# Side-chain changes in a minibinder for a HEPN domain protein

The target is a HEPN domain-containing protein from Pseudonocardia. Its site is mostly helical, with nonpolar residues alongside charged ones.

Target sequence: MRAHEEKRDRERRETRERIEAGAKALRKLGSARQFADNYREAYMLFCVAAVFDTLAGHTERVPSVMVSDALRACQYLLEPLPGDRRREAGRPAGVRPLDQS

The starting minibinder has 63 residues and meets the site with two helices and a short tail.

Starting sequence: SKEKKKARQKLWDQAMKEGKDLAKDIKKAAKNGASKETREKILKMAIRVARLLIKGLIIMLEP

Here is the predicted structure of the unmutated complex.
Amino acid sequence: MRAHEEKRDRERRETRERIEAGAKALRKLGSARQFADNYREAYMLFCVAAVFDTLAGHTERVPSVMVSDALRACQYLLEPLPGDRRREAGRPAGVRPLDQS
Amino acid sequence: SKEKKKARQKLWDQAMKEGKDLAKDIKKAAKNGASKETREKILKMAIRVARLLIKGLIIMLEP
Repeated sequence: MRAHEEKRDRERRETRERIEAGAKALRKLGSARQFADNYREAYMLFCVAAVFDTLAGHTERVPSVMVSDALRACQYLLEPLPGDRRREAGRPAGVRPLDQS
Repeated sequence: SKEKKKARQKLWDQAMKEGKDLAKDIKKAAKNGASKETREKILKMAIRVARLLIKGLIIMLEP
């Protein structure tokens, strides 16, 4: 009982934090699109970031497919694509797209 | 690709259209008082709009 509840609580916290990190990455992407005068796409990215922030606080109360879709987007946003960084740099994943953009 | 950009734009255009309908329904509910059925309808519309936005984002991000 206690171990199962601790694992569930940790997983929920990790899910919330990952979706919140995705929202931050989306705002950064939206700002880059706005700077490039792509105002429509910037606006849509900011809208999705707002959805992520709201969703992160309510993952128990929304359909699970919505949470899994958000987490899939976070995977693309926060992790390097397979093969392109490990071959060249030998560095750990997760640094490349958010380093300098 | 141009096909992915078109698919993403379709989803995001639909999200904006349904989001406008959602805003109208919220305003009507605030004016008239919201029954349980009306609040449930509004919640379902909000979830649908959010899913359209997320699906469009996934298309944008997929390799």

Every structure and outcome here comes from computation, with no affinity measured. Each mutant is built on the running best and compared with it, and all changes are in the binder.

## Asp13Glu, Arg51Leu, Leu61Gln

Problem: Comment on whether Asp13Glu, Arg51Leu and Leu61Gln together favour binding.

Solution: They strongly disfavour predicted binding, and no reliable pose emerges. Leu61 normally rests against target Ala73, Tyr76 and Leu77, which may suit polar glutamine poorly, but the changes cannot be separated.

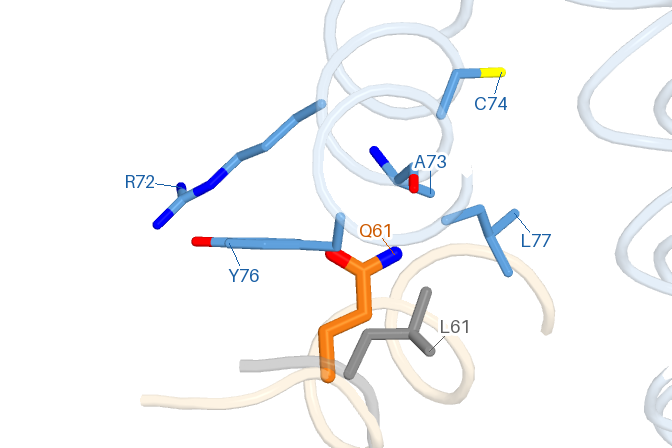
Leu61Gln overlaid on the earlier pose near Ala73, Tyr76 and Leu77, with the old side chain gray, the new orange and target residues blue. Each close-up shows one of several predicted models, with close polar atoms joined by dashes; some don't hold up in repeat predictions, and the text doesn't count them.

## Ala50Asn, Ile58Gly, Pro63Leu

Problem: Ala50Asn, Ile58Gly and Pro63Leu would impair recognition. True?

Solution: True; predicted recognition falls sharply, with no dependable placement. The original residues touch target Val51, Asp69 and Tyr76, respectively. Asparagine adds polarity beside a valine, and glycine may loosen the second helix.

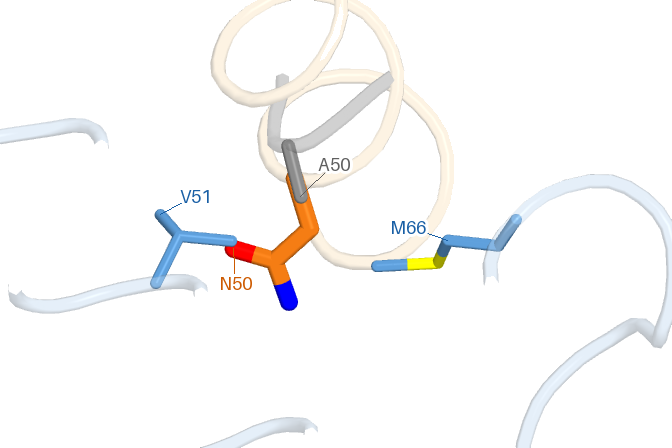
Ala50Asn overlaid on the earlier pose near Val51 and Met66.

## Trp12Tyr

Problem: Does Trp12Tyr improve binding, or is it a liability?

Solution: It is a predicted liability. This first-helix position still touches target Met44, but binder Leu53 loses target Val48 and binder Leu57 loses target Phe52. The larger tryptophan may help seat the neighbouring helix.

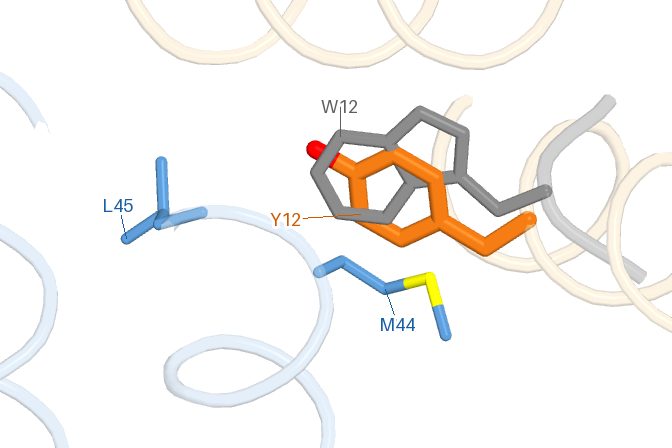
Trp12Tyr beside Met44 and Leu45.

## Leu53Glu

Problem: With Leu53Glu, would the binder hold on more firmly?

Solution: No, far less firmly in the model. The side chain shifts from target Val48 to Met44, while binder Leu57 and Met60 lose target Phe52 and Leu45. A new salt bridge from binder Arg51 to target Asp69 does not compensate. Placing charge against nonpolar surface is probably costly.

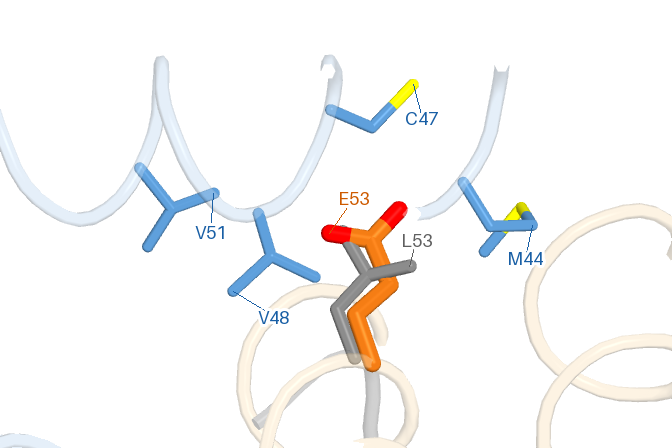
Leu53Glu near Met44, Val48 and Val51.

## Leu61Phe

Problem: Would Leu61Phe likely compromise the binder's hold?

Solution: Yes, severely, by prediction, even though binder Arg51 gains a salt bridge to target Asp69. Phenylalanine keeps target Tyr76 and Leu77 but loses Ala73, suggesting that a flat ring fits less well than branched leucine.

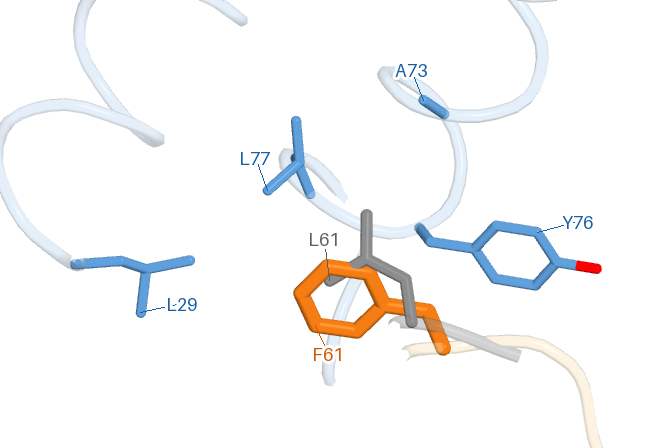
Leu61Phe near Ala73, Tyr76 and Leu77.

## Arg8Lys, Arg51Ser, Lys55Gln

Problem: Comment on how Arg8Lys, Arg51Ser and Lys55Gln affect binding.

Solution: They favour predicted binding, and this mutant becomes the running best. Lys8 preserves the salt bridge to target Glu41. Ser51 only grazes target Met66, where arginine packed, and Gln55 brushes target Asp69, where lysine had no steady contact. These contacts do not explain the gain.

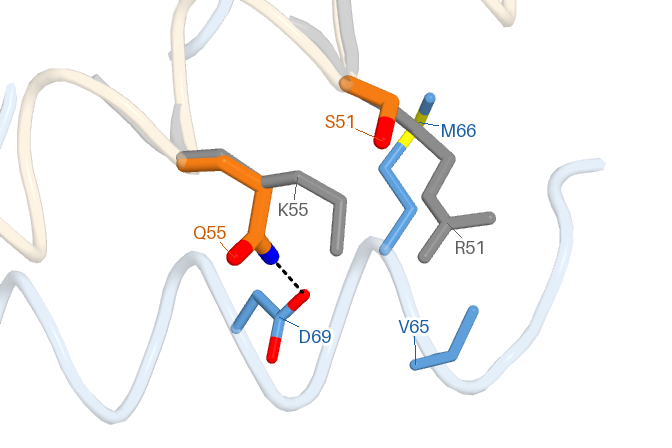
Arg51Ser and Lys55Gln near Met66 and Asp69.

## Ile54Tyr, Met60Phe, Leu61Val

Problem: Ile54Tyr, Met60Phe and Leu61Val would weaken recognition. True?

Solution: True; the predicted loss is large and the pose uncertain. Rings replace Ile54, against target Phe52 and Asp69, and Met60, against target Leu45 and Leu98. They may crowd the interface, while valine may fall short of Leu61's partners.

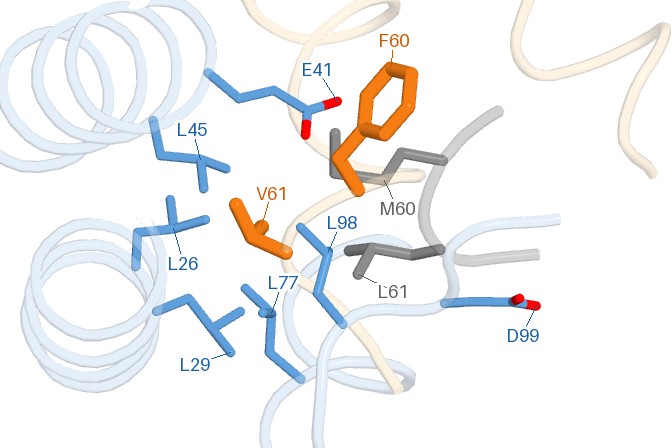
Leu61Val and Met60Phe overlaid on the earlier pose near Leu45, Leu77 and Leu98.

## Gln55Met, Leu57Phe, Glu62Lys

Problem: Are Gln55Met, Leu57Phe and Glu62Lys an improvement or a liability?

Solution: A major predicted liability, leaving no credible pose. Leu57 nestles among target Leu26, Val48, Phe52 and Ala73, where a ring may not fit, though this mutant does not isolate it.

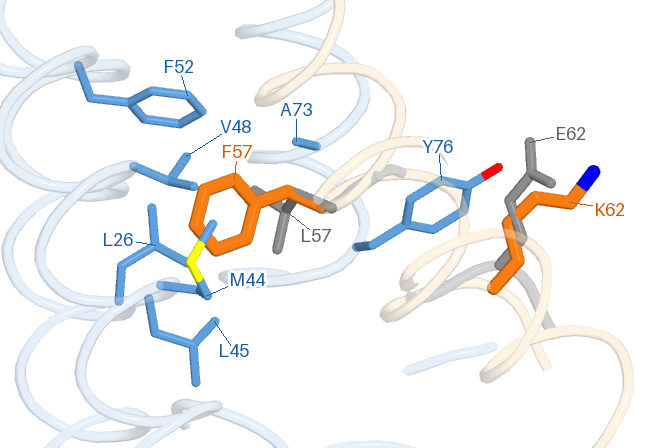
Leu57Phe and Glu62Lys overlaid on the earlier pose near Val48, Phe52 and Tyr76.

## Asp13Ala, Ile54Gln, Leu61Tyr

Problem: Would Asp13Ala, Ile54Gln and Leu61Tyr give a firmer hold?

Solution: No, a much weaker one is expected, with no settled placement. Alanine cannot keep Asp13's salt bridge to target Arg40, glutamine brings polarity toward target Phe52, and tyrosine enlarges position 61. Any could contribute.

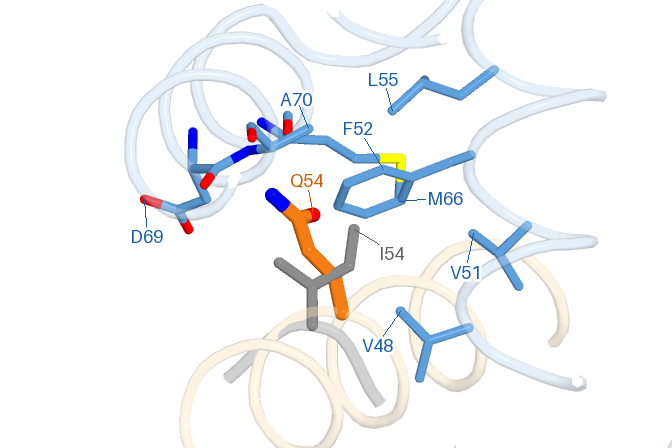
Ile54Gln overlaid on the earlier pose near Phe52 and Asp69.

## Lys5Glu

Problem: Is Lys5Glu likely to compromise the hold?

Solution: Unlikely; the modelled hold tightens, and the change joins the running best. Lysine only skims target Ser101, whereas glutamate lies near the like-charged target Glu41. That should repel, so the contacts leave the gain unexplained.

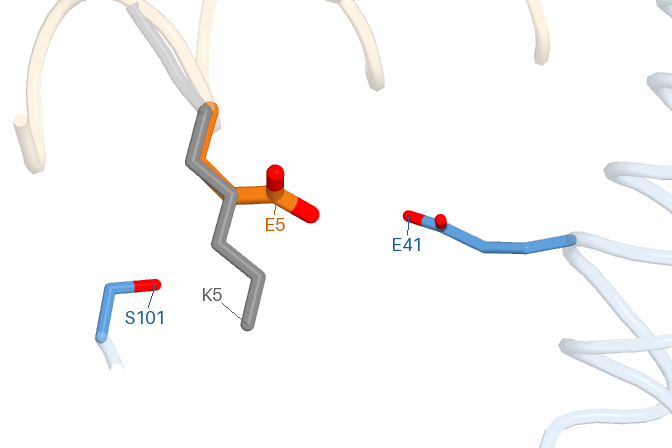
Lys5Glu near Glu41 and Ser101.

## Ile54Pro, Leu57Tyr, Leu61Val, Pro63Val

Problem: Comment on whether Ile54Pro, Leu57Tyr, Leu61Val and Pro63Val favour binding.

Solution: They heavily disfavour computed binding, and the binder cannot be placed reliably. Proline may disrupt the second helix where it meets target Phe52, while the leucines that share target Ala73 are both replaced.

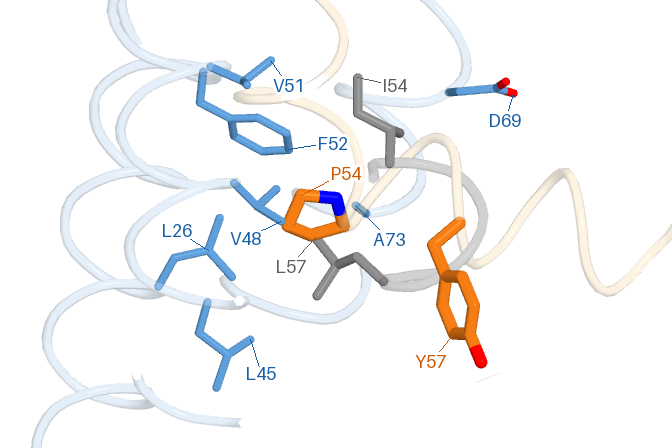
Leu57Tyr and Ile54Pro overlaid on the earlier pose near Phe52, Asp69 and Ala73.

## Lys8Arg, Leu53Arg, Leu57Ile, Ile58Phe

Problem: Lys8Arg, Leu53Arg, Leu57Ile and Ile58Phe would impair recognition. True?

Solution: True, greatly so in the prediction, which yields no trustworthy pose. Arg53 would put charge beside target Val48, as glutamate did. That is a plausible cause, though reshaping positions 57 and 58 may also matter.

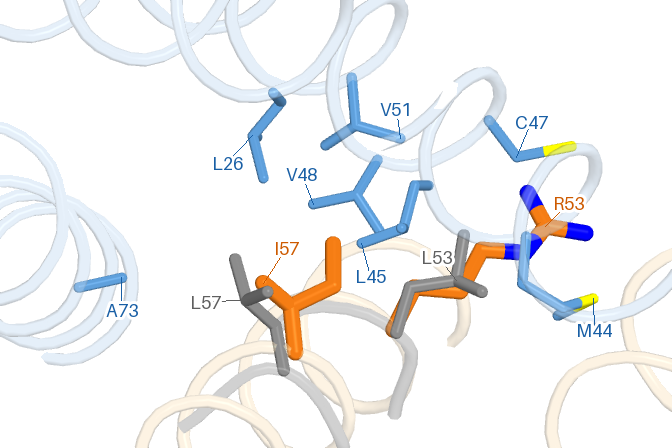
Leu57Ile and Leu53Arg overlaid on the earlier pose near Leu26, Val48 and Ala73.

## Glu3Ala, Ala30Lys, Glu37Lys, Leu43Lys

Problem: Do Glu3Ala, Ala30Lys, Glu37Lys and Leu43Lys help binding or hinder it?

Solution: They improve predicted binding and all enter the running best. None of these positions had steady target contact, and afterwards only Lys43 lightly touches target Arg61. The benefit may be indirect, through the binder's charge or fold.

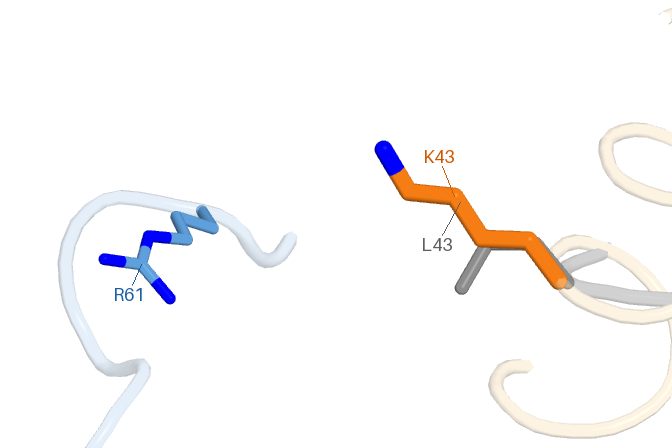
Leu43Lys near Arg61.

## Leu61Tyr

Problem: With Leu61Tyr, would the binder grip more firmly?

Solution: No, far less firmly, as modelled. Like phenylalanine, tyrosine retains target Tyr76 and Leu77 but loses Ala73. Binder Leu57 also loses target Val48 and Phe52, and binder Ala50 loses target Met66, suggesting that the ring unseats the helix.

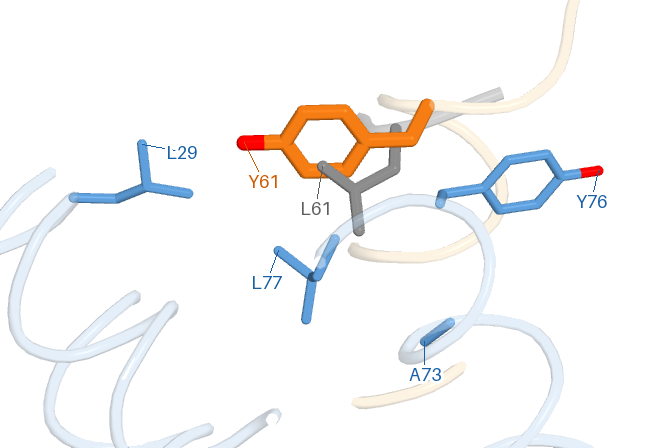
Leu61Tyr near Ala73, Tyr76 and Leu77.

## Ile47Val, Ala50Val, Leu53Glu, Glu62Lys

Problem: Would Ile47Val, Ala50Val, Leu53Glu and Glu62Lys likely compromise the hold?

Solution: Yes, a large loss is predicted. Val47 keeps target Pro63 and Met66, and Val50 adds target Val51. However, Glu53 sits against target Val48, which binder Leu57 loses, and Lys62 trades a salt bridge with target Arg72 for a like-charge approach. Leu53Glu is a likely contributor, given its effect alone.

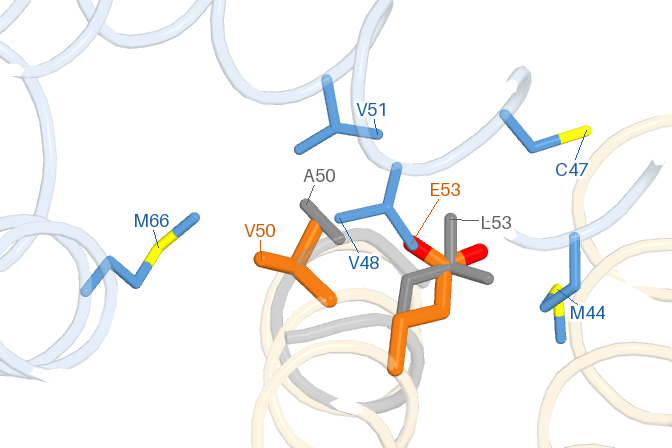
Leu53Glu and Ala50Val near Val48, Val51 and Met66.

## Glu62Lys

Problem: Comment on whether Glu62Lys favours or disfavours binding.

Solution: It does neither; predicted binding stays about level, and the running best stands. This tail residue loses its salt bridge to target Arg72 but still lies against target Tyr76. The bridge seems dispensable, so the earlier losses involving Glu62Lys probably owe more to the accompanying changes.

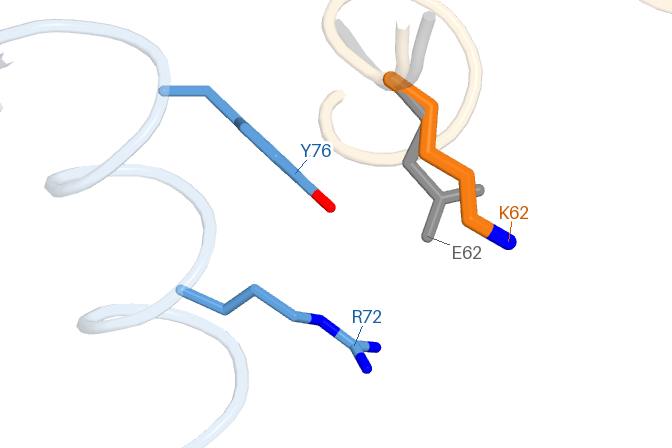
Glu62Lys near Arg72 and Tyr76.

## The overall best design

The best design carries Glu3Ala, Lys5Glu, Arg8Lys, Ala30Lys, Glu37Lys, Leu43Lys, Arg51Ser and Lys55Gln. Its predicted binding is far better than that of the start, and its interface is modelled with confidence.

Final sequence: SKAKEKAKQKLWDQAMKEGKDLAKDIKKAKKNGASKKTREKIKKMAIRVASLLIQGLIIMLEP

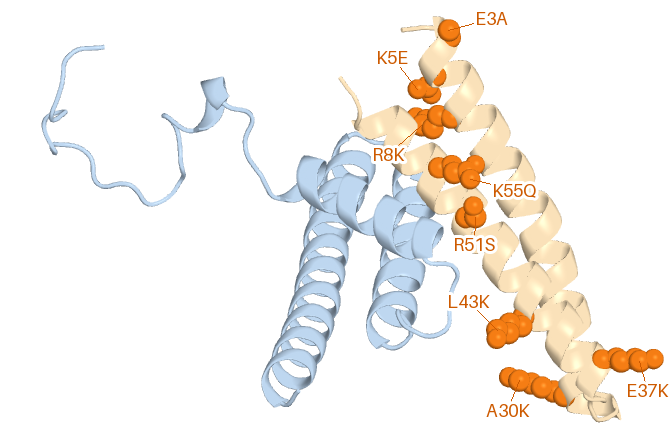
The final complex, with the target pale blue, the binder pale orange and side chains that differ from the start as orange spheres.

## What this target wants

The predictions favour an aliphatic face on the binder's second helix: Leu53 against target Val48, Ile54 against Phe52, Leu57 among Leu26, Val48, Phe52 and Ala73, and Leu61 against Ala73, Tyr76 and Leu77. Binder Ile47, Ala50, Ile58 and Met60 extend this face. The evidence is clearest at positions 53 and 61, since the others change only in combination.

On the first helix, the predictions prefer tryptophan to tyrosine at position 12, against target Met44, and the best design keeps a positive residue at 8 paired with target Glu41. Position 62 tolerates either glutamate or lysine.

The predicted gains come from changes at the rim or away from the interface. The predictions argue against charge at 53 and aromatic rings at 61 and, less directly, against rings at 54 and 57 or proline and glycine within the second helix.